A nanobody against archaeal translation initiation factor 5A

The target is translation initiation factor 5A from Archaea: MSKPSDLGSLKIGSYILLPHSDQPSGEPCRIVEYDTSKPGKHGAAKARIVAEGIFDGQKRPHVGPVSMQIHVPMINKKVGQIISMTGDTVQLMDSETFETIDVTLIDDEVQGKLENGQNVEYWVVMDKTKIMRIKT

The starting binder is a nanobody, numbered sequentially along its chain: QVQLQESGGGLVQAGGSLRLSCAASGSVSSNSDNTWYRQAPGKQREWVATMFNGRPTYYASSVEGRFTLSRDNAKNTVYLQMNSLKPEDTAVYYCNLYQGSYDYWGQGTQVTVSS

Predicted complex (target, then binder):
Amino acid sequence: MSKPSDLGSLKIGSYILLPHSDQPSGEPCRIVEYDTSKPGKHGAAKARIVAEGIFDGQKRPHVGPVSMQIHVPMINKKVGQIISMTGDTVQLMDSETFETIDVTLIDDEVQGKLENGQNVEYWVVMDKTKIMRIKT
Amino acid sequence: QVQLQESGGGLVQAGGSLRLSCAASGSVSSNSDNTWYRQAPGKQREWVATMFNGRPTYYASSVEGRFTLSRDNAKNTVYLQMNSLKPEDTAVYYCNLYQGSYDYWGQGTQVTVSS
């Protein structure tokens, strides 16, 4: 799920779908650098960005006219409780629905710090899921 | 109309250095952006470094501190100085120039880092 927008309406901290060969709908990224310039009297302004992939952490530059149509992904932020950890998999129970899910992607900030019974914030974006932070 | 020619690739031992060049011919705008990408066999093309209109300069985390991007406007040439090379840096390196709402690409230059 995503919404169309103009490249020029985004800012640092905005989310954007950028091209990715393994994901036809694009890779969800967060803008970490943003700059605009006017190219003289008759040119369209351009925006220059650097964005980081939410799930892979990879930086991606992008440049284009401010009027360029892009898509902004919906970020579904949820809370779950850790039930078990086996190998690379963390099993969560969602705190609102009580459904269980298996998550293998964990943000570097909390890697190695997770314990059974903790509440965590996890994100669901374009059918991908990642544990982002511990909730206290 | 711009044509790009990369050079400076080759075989080097780990820990060594190479300097890649991307020479542009034709009408190069002073308001242009330069990017290096690389692609290893069987992998996606990976961003390496970008210079927006000569400044500022940005690097992928995997190369920051080891690679330096610079531009010589008099020669219409962009350089990628690659130090402390690792086998993981082995790839075909492509330069890109963005100006006038167009991307221009070089043909690529092979960099091979042996252990």

All structures and binding effects described here are computational predictions rather than laboratory measurements.

Modelling of Y58->F, in the binder's CDR2, places the mutant below the starting design, which remains the incumbent. The tyrosine lies against target E33 and V50, whereas the mutant has no reliable docked arrangement. Phenylalanine lacks only the hydroxyl, so a polar group beside E33 may matter in this setting.

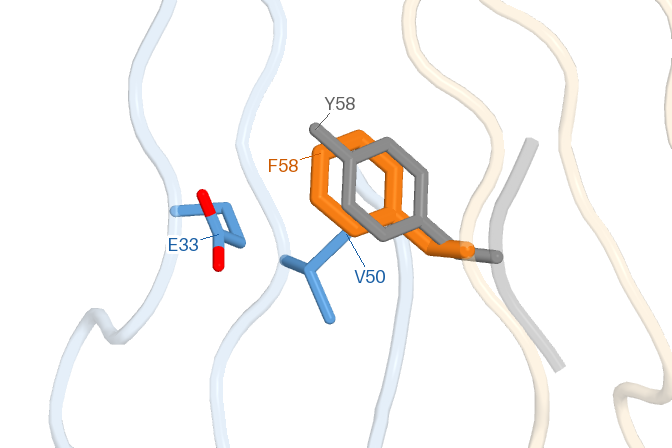
Y58->F beside target E33 and V50, with the old side chain gray, the new one orange and target residues blue. Throughout, dashed lines are the polar contacts of just the one model drawn; a bond that most other predictions lack is treated as absent in the text.

Y98->K, in CDR3, is predicted to disfavor binding and is dropped. The tyrosine ring covers target K46, V63 and G64; with lysine, the complex cannot be placed with confidence. A flexible cation is probably a poor substitute for a flat ring, especially beside another lysine.

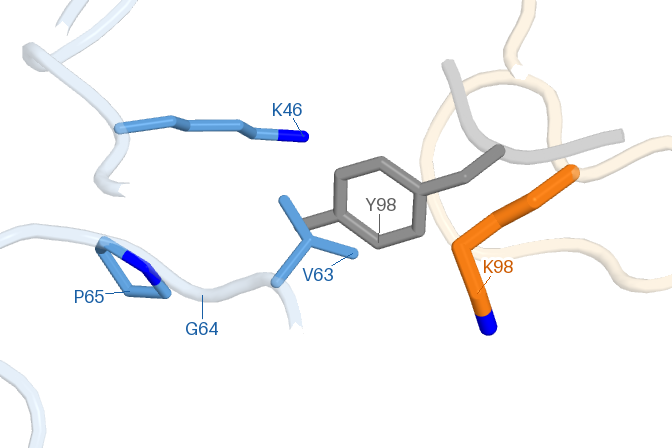
Y98->K with target K46, V63, G64 and P65.

With S101->L, also in CDR3, predicted binding improves, and the mutant becomes the incumbent. Serine makes no consistent contact, but leucine reaches target P39, A44, K46 and P65. Two prolines, an alanine and the hydrocarbon stem of a lysine offer a nonpolar surface, and covering it likely explains the gain.

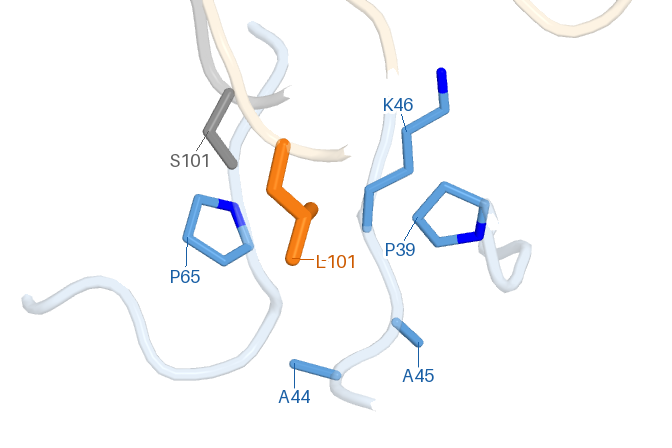
S101->L with target P39, A44, A45, K46 and P65.

Modelling ranks the double mutant Y98->F and L101->D below the incumbent, and it is set aside. The original residues together span the target surface from P39 to V63 and P65, while the mutant's placement is uncertain. Aspartate would be costly to bury in the leucine's nonpolar site, but this comparison cannot separate the two mutations.

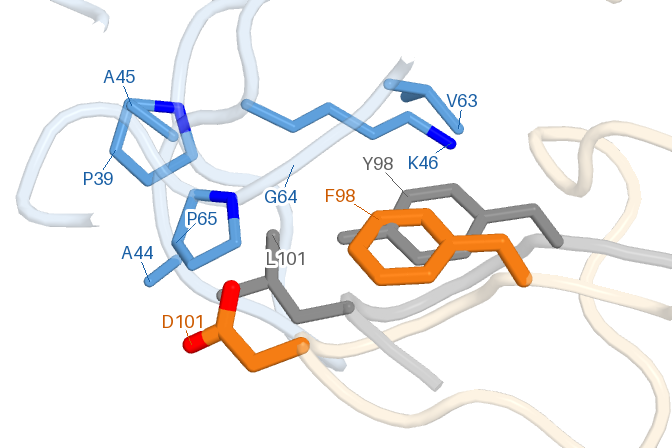
Y98->F and L101->D with target P39, A44, K46, V63, G64 and P65.

Together, S30->D and N31->D in CDR1 favor binding in the prediction, and both are carried forward. Binder N31 hydrogen-bonds to target R48. D31 forms salt bridges with both K46 and R48, plus a backbone hydrogen bond to K46. Position 30 has no lasting contact before or after. Charge pairing at 31 is the likelier cause, although D30 could contribute longer-range attraction.

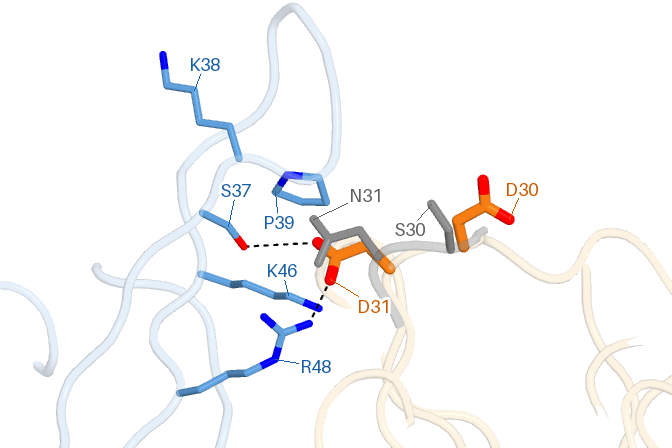
S30->D and N31->D with target S37, K38, P39, K46 and R48.

For F52->E in CDR2, combined with Y98->L and G100->S in CDR3, predicted binding deteriorates sharply, and the incumbent stands. Binder F52 rests against target R48 and P61, Y98 covers K46, V63 and G64, and G100 only grazes P39 and K46. No dependable complex emerges for the mutant. Removing two rings plausibly outweighs any attraction between glutamate and R48, though the individual effects are unresolved.

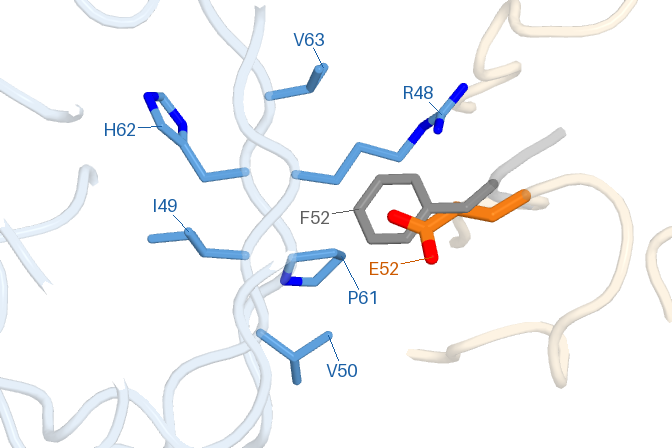
F52->E laid onto the earlier design's pose, with target R48, V50, P61 and V63.

Modelling of Y98->K, now in the binder carrying D30, D31 and L101, puts it far below the incumbent. Lysine keeps the contact with target V63 but loses K46 and G64. Binder F52 picks up target I49 and V50, evidently without compensating. The result again suggests that a slim, charged chain cannot do the ring's work, and Y98 stays.

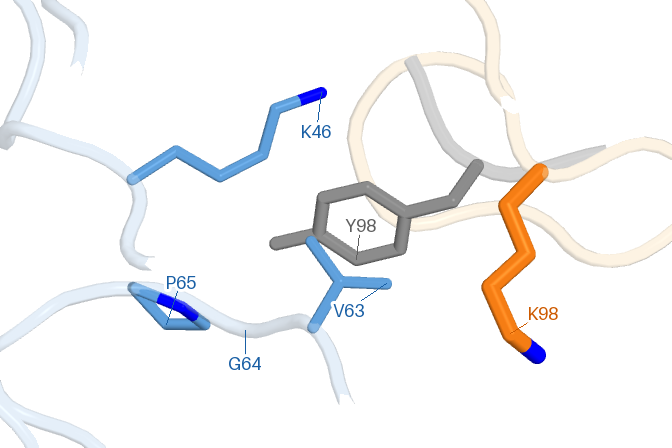
Y98->K with target K46, V63, G64 and P65.

The combination of F52->L, Y58->W and Y98->L is predicted to disfavor binding strongly and is discarded. In the incumbent, F52 meets target R48 and P61, Y58 hydrogen-bonds to E33 and touches V50, and Y98 lies over K46, V63 and G64. The mutant finds no convincing position on the target. All the replacements are hydrophobic, which suggests that shape matters too, but none can be singled out.

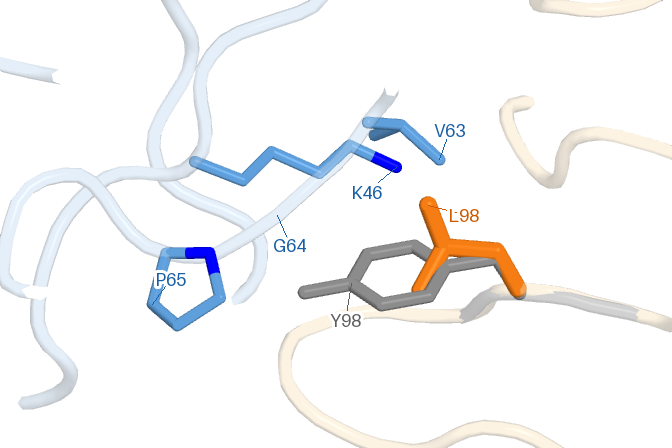
Y98->L laid onto the earlier design's pose, with target K46, V63, G64 and P65.

With D31->Q and L101->V, predicted binding falls steeply, so neither is kept. Neutral glutamine gives up the salt bridges to target K46 and R48 and merely brushes them. The shorter valine touches A44 and P65 but misses the leucine's contacts with P39 and K46. Both mutations loosen the hold on K46, and either could account for much of the loss.

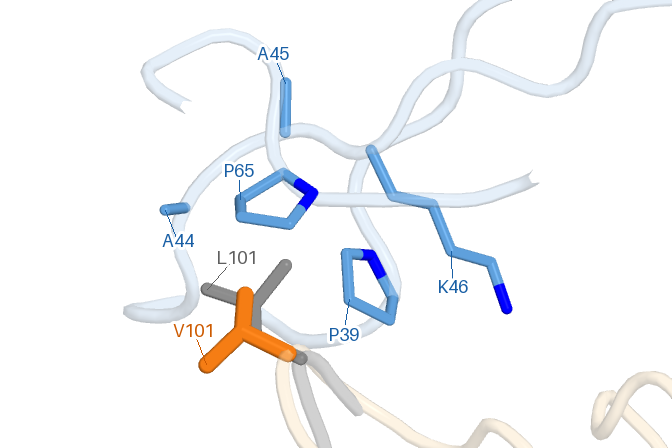
L101->V with target P39, A44, A45, K46 and P65.

Modelling of Y98->F alone places it above the incumbent, which it replaces. Phenylalanine retains target K46, V63 and G64 and adds P65. Elsewhere, binder Y58 gains contact with target P61, and framework S61 gains a backbone hydrogen bond to target Q58. This largely nonpolar site appears to suit a ring without a hydroxyl. The result also points to L101->D as the liability in the earlier pair, although the CDR1 background has since changed.

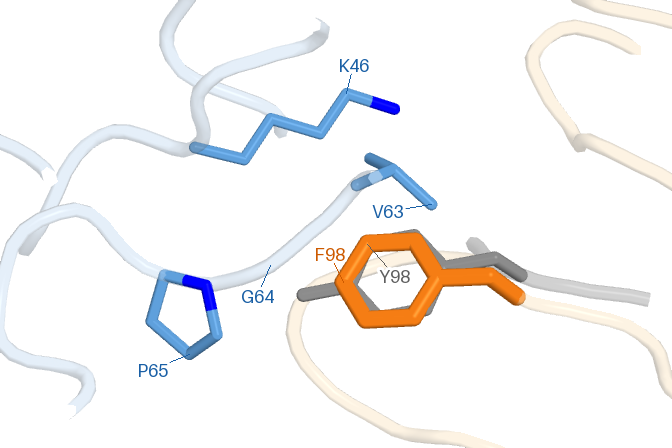
Y98->F with target K46, V63, G64 and P65.

In CDR2, N53->G, P56->R and Y58->F jointly favor predicted binding, and all enter the incumbent. Position 53 only skims target R48 as either residue. Proline 56 has no consistent partner, whereas arginine forms a salt bridge with target E33. F58 preserves the tyrosine's contacts with V50 and P61. Binder D31 adds a backbone hydrogen bond to R48, and binder D33 trades its packing against R48 for V63.

Y58->F alone ranked below the starting design, so context seems to matter. R56 may now supply the polar partner for E33 and make the hydroxyl dispensable, but no mutant isolates that effect.

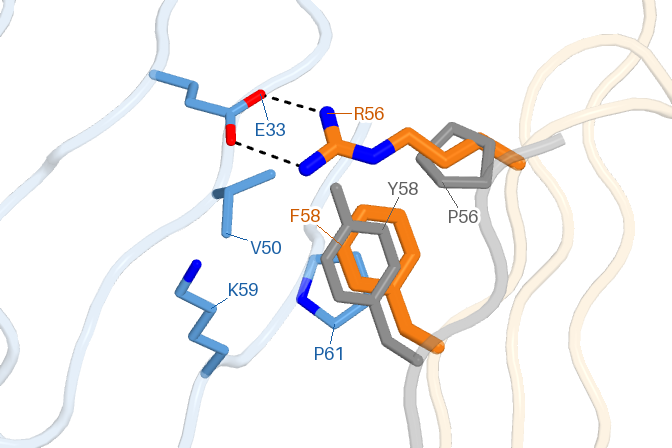
P56->R and Y58->F with target E33, V50, K59 and P61.

For F98->T, predicted binding deteriorates greatly, and F98 is retained. The small, polar threonine holds none of the ring's contacts with target K46, V63, G64 and P65, and the binder shifts. Binder D31 loses its backbone bond to K46, D33 leaves V63, and framework Y37 leaves H20. New contacts, from binder Q44, W47 and F52 to target D22, K59 and I49 respectively, do not make up the difference. The ring seems to anchor the whole arrangement.

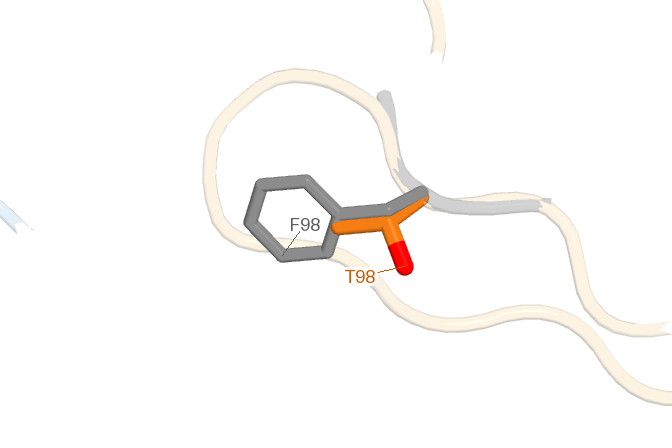
F98->T, with the old binder laid onto the new pose and no target residue close enough to be drawn.

Modelling of L101->I places it about level with the incumbent, and leucine stays. Isoleucine keeps target A44 and P65 but not P39 or K46. The contacts do not explain why that loss costs so little. Since valine touched the same pair, the result hints that D31->Q drove the earlier double mutant's decline.

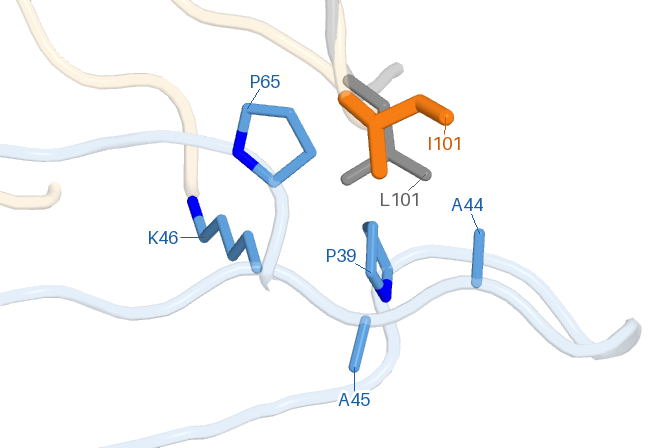
L101->I with target P39, A44, A45, K46 and P65.

F52->V with F58->N in CDR2 is predicted to disfavor binding heavily, leaving the incumbent unchanged. Binder F52 contacts target R48, P61 and V63, and F58 contacts V50 and P61, so both rings bear on the same proline. With smaller side chains, no trustworthy placement is found. Lost nonpolar coverage is a reasonable explanation, though each ring's share is unknown.

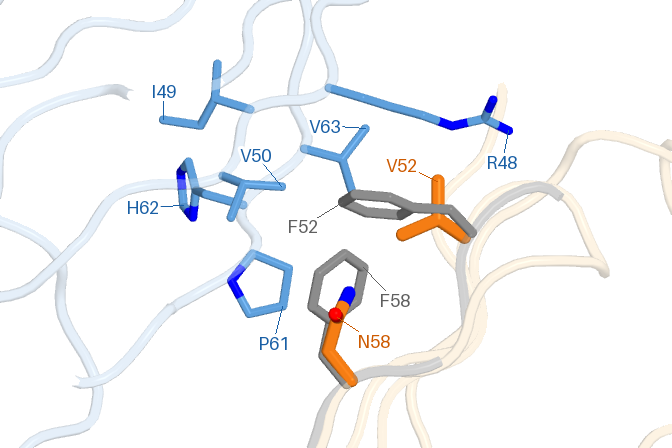
F52->V and F58->N laid onto the earlier design's pose, with target R48, V50, P61 and V63.

With L101->Y, predicted binding declines, and leucine is kept. Tyrosine lies against target G43 and A44 and hydrogen-bonds to their backbone, but abandons P39, K46 and P65. These bonds, probably in competition with water, appear not to repay the loss of nonpolar contact. P65, which both leucine and isoleucine reach, may be especially important.

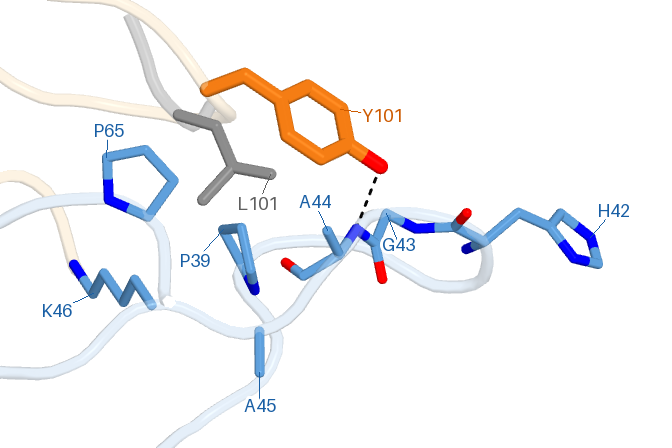
L101->Y with target P39, G43, A44, K46 and P65.

The best design overall carries S30->D, N31->D, N53->G, P56->R, Y58->F, Y98->F and S101->L. Its predicted binding is far better than that of the start, and its interface is modelled with confidence.

Its sequence is: QVQLQESGGGLVQAGGSLRLSCAASGSVSDDSDNTWYRQAPGKQREWVATMFGGRRTFYASSVEGRFTLSRDNAKNTVYLQMNSLKPEDTAVYYCNLFQGLYDYWGQGTQVTVSS

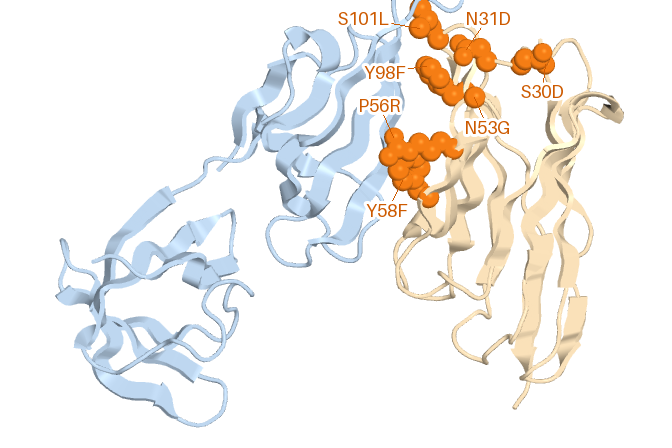
The final complex, with the target pale blue, the binder pale orange and the side chains that differ from the start as orange spheres.

Against this target, the predictions favor matched charges beside well-fitted nonpolar side chains. Aspartates at binder positions 31 and 33 pair with target K46 and R48, and an arginine at 56 pairs with target E33. Position 98 needs an aromatic ring, preferably phenylalanine, over K46, V63, G64 and P65. Position 101 suits leucine or isoleucine against A44 and P65. Rings at 52 and 58 flank target P61, although the evidence for needing them comes from combined mutations, and phenylalanine at 58 is favored only in the company of G53 and R56. Binder Y37, W47, T50 and S61 complete the interface at target H20, P61 and Q58.

The predictions argue against lysine or threonine at 98, and against serine or tyrosine at 101. Less directly, they discourage an acid at 101, removal of the charge at 31, and smaller replacements for the CDR2 rings.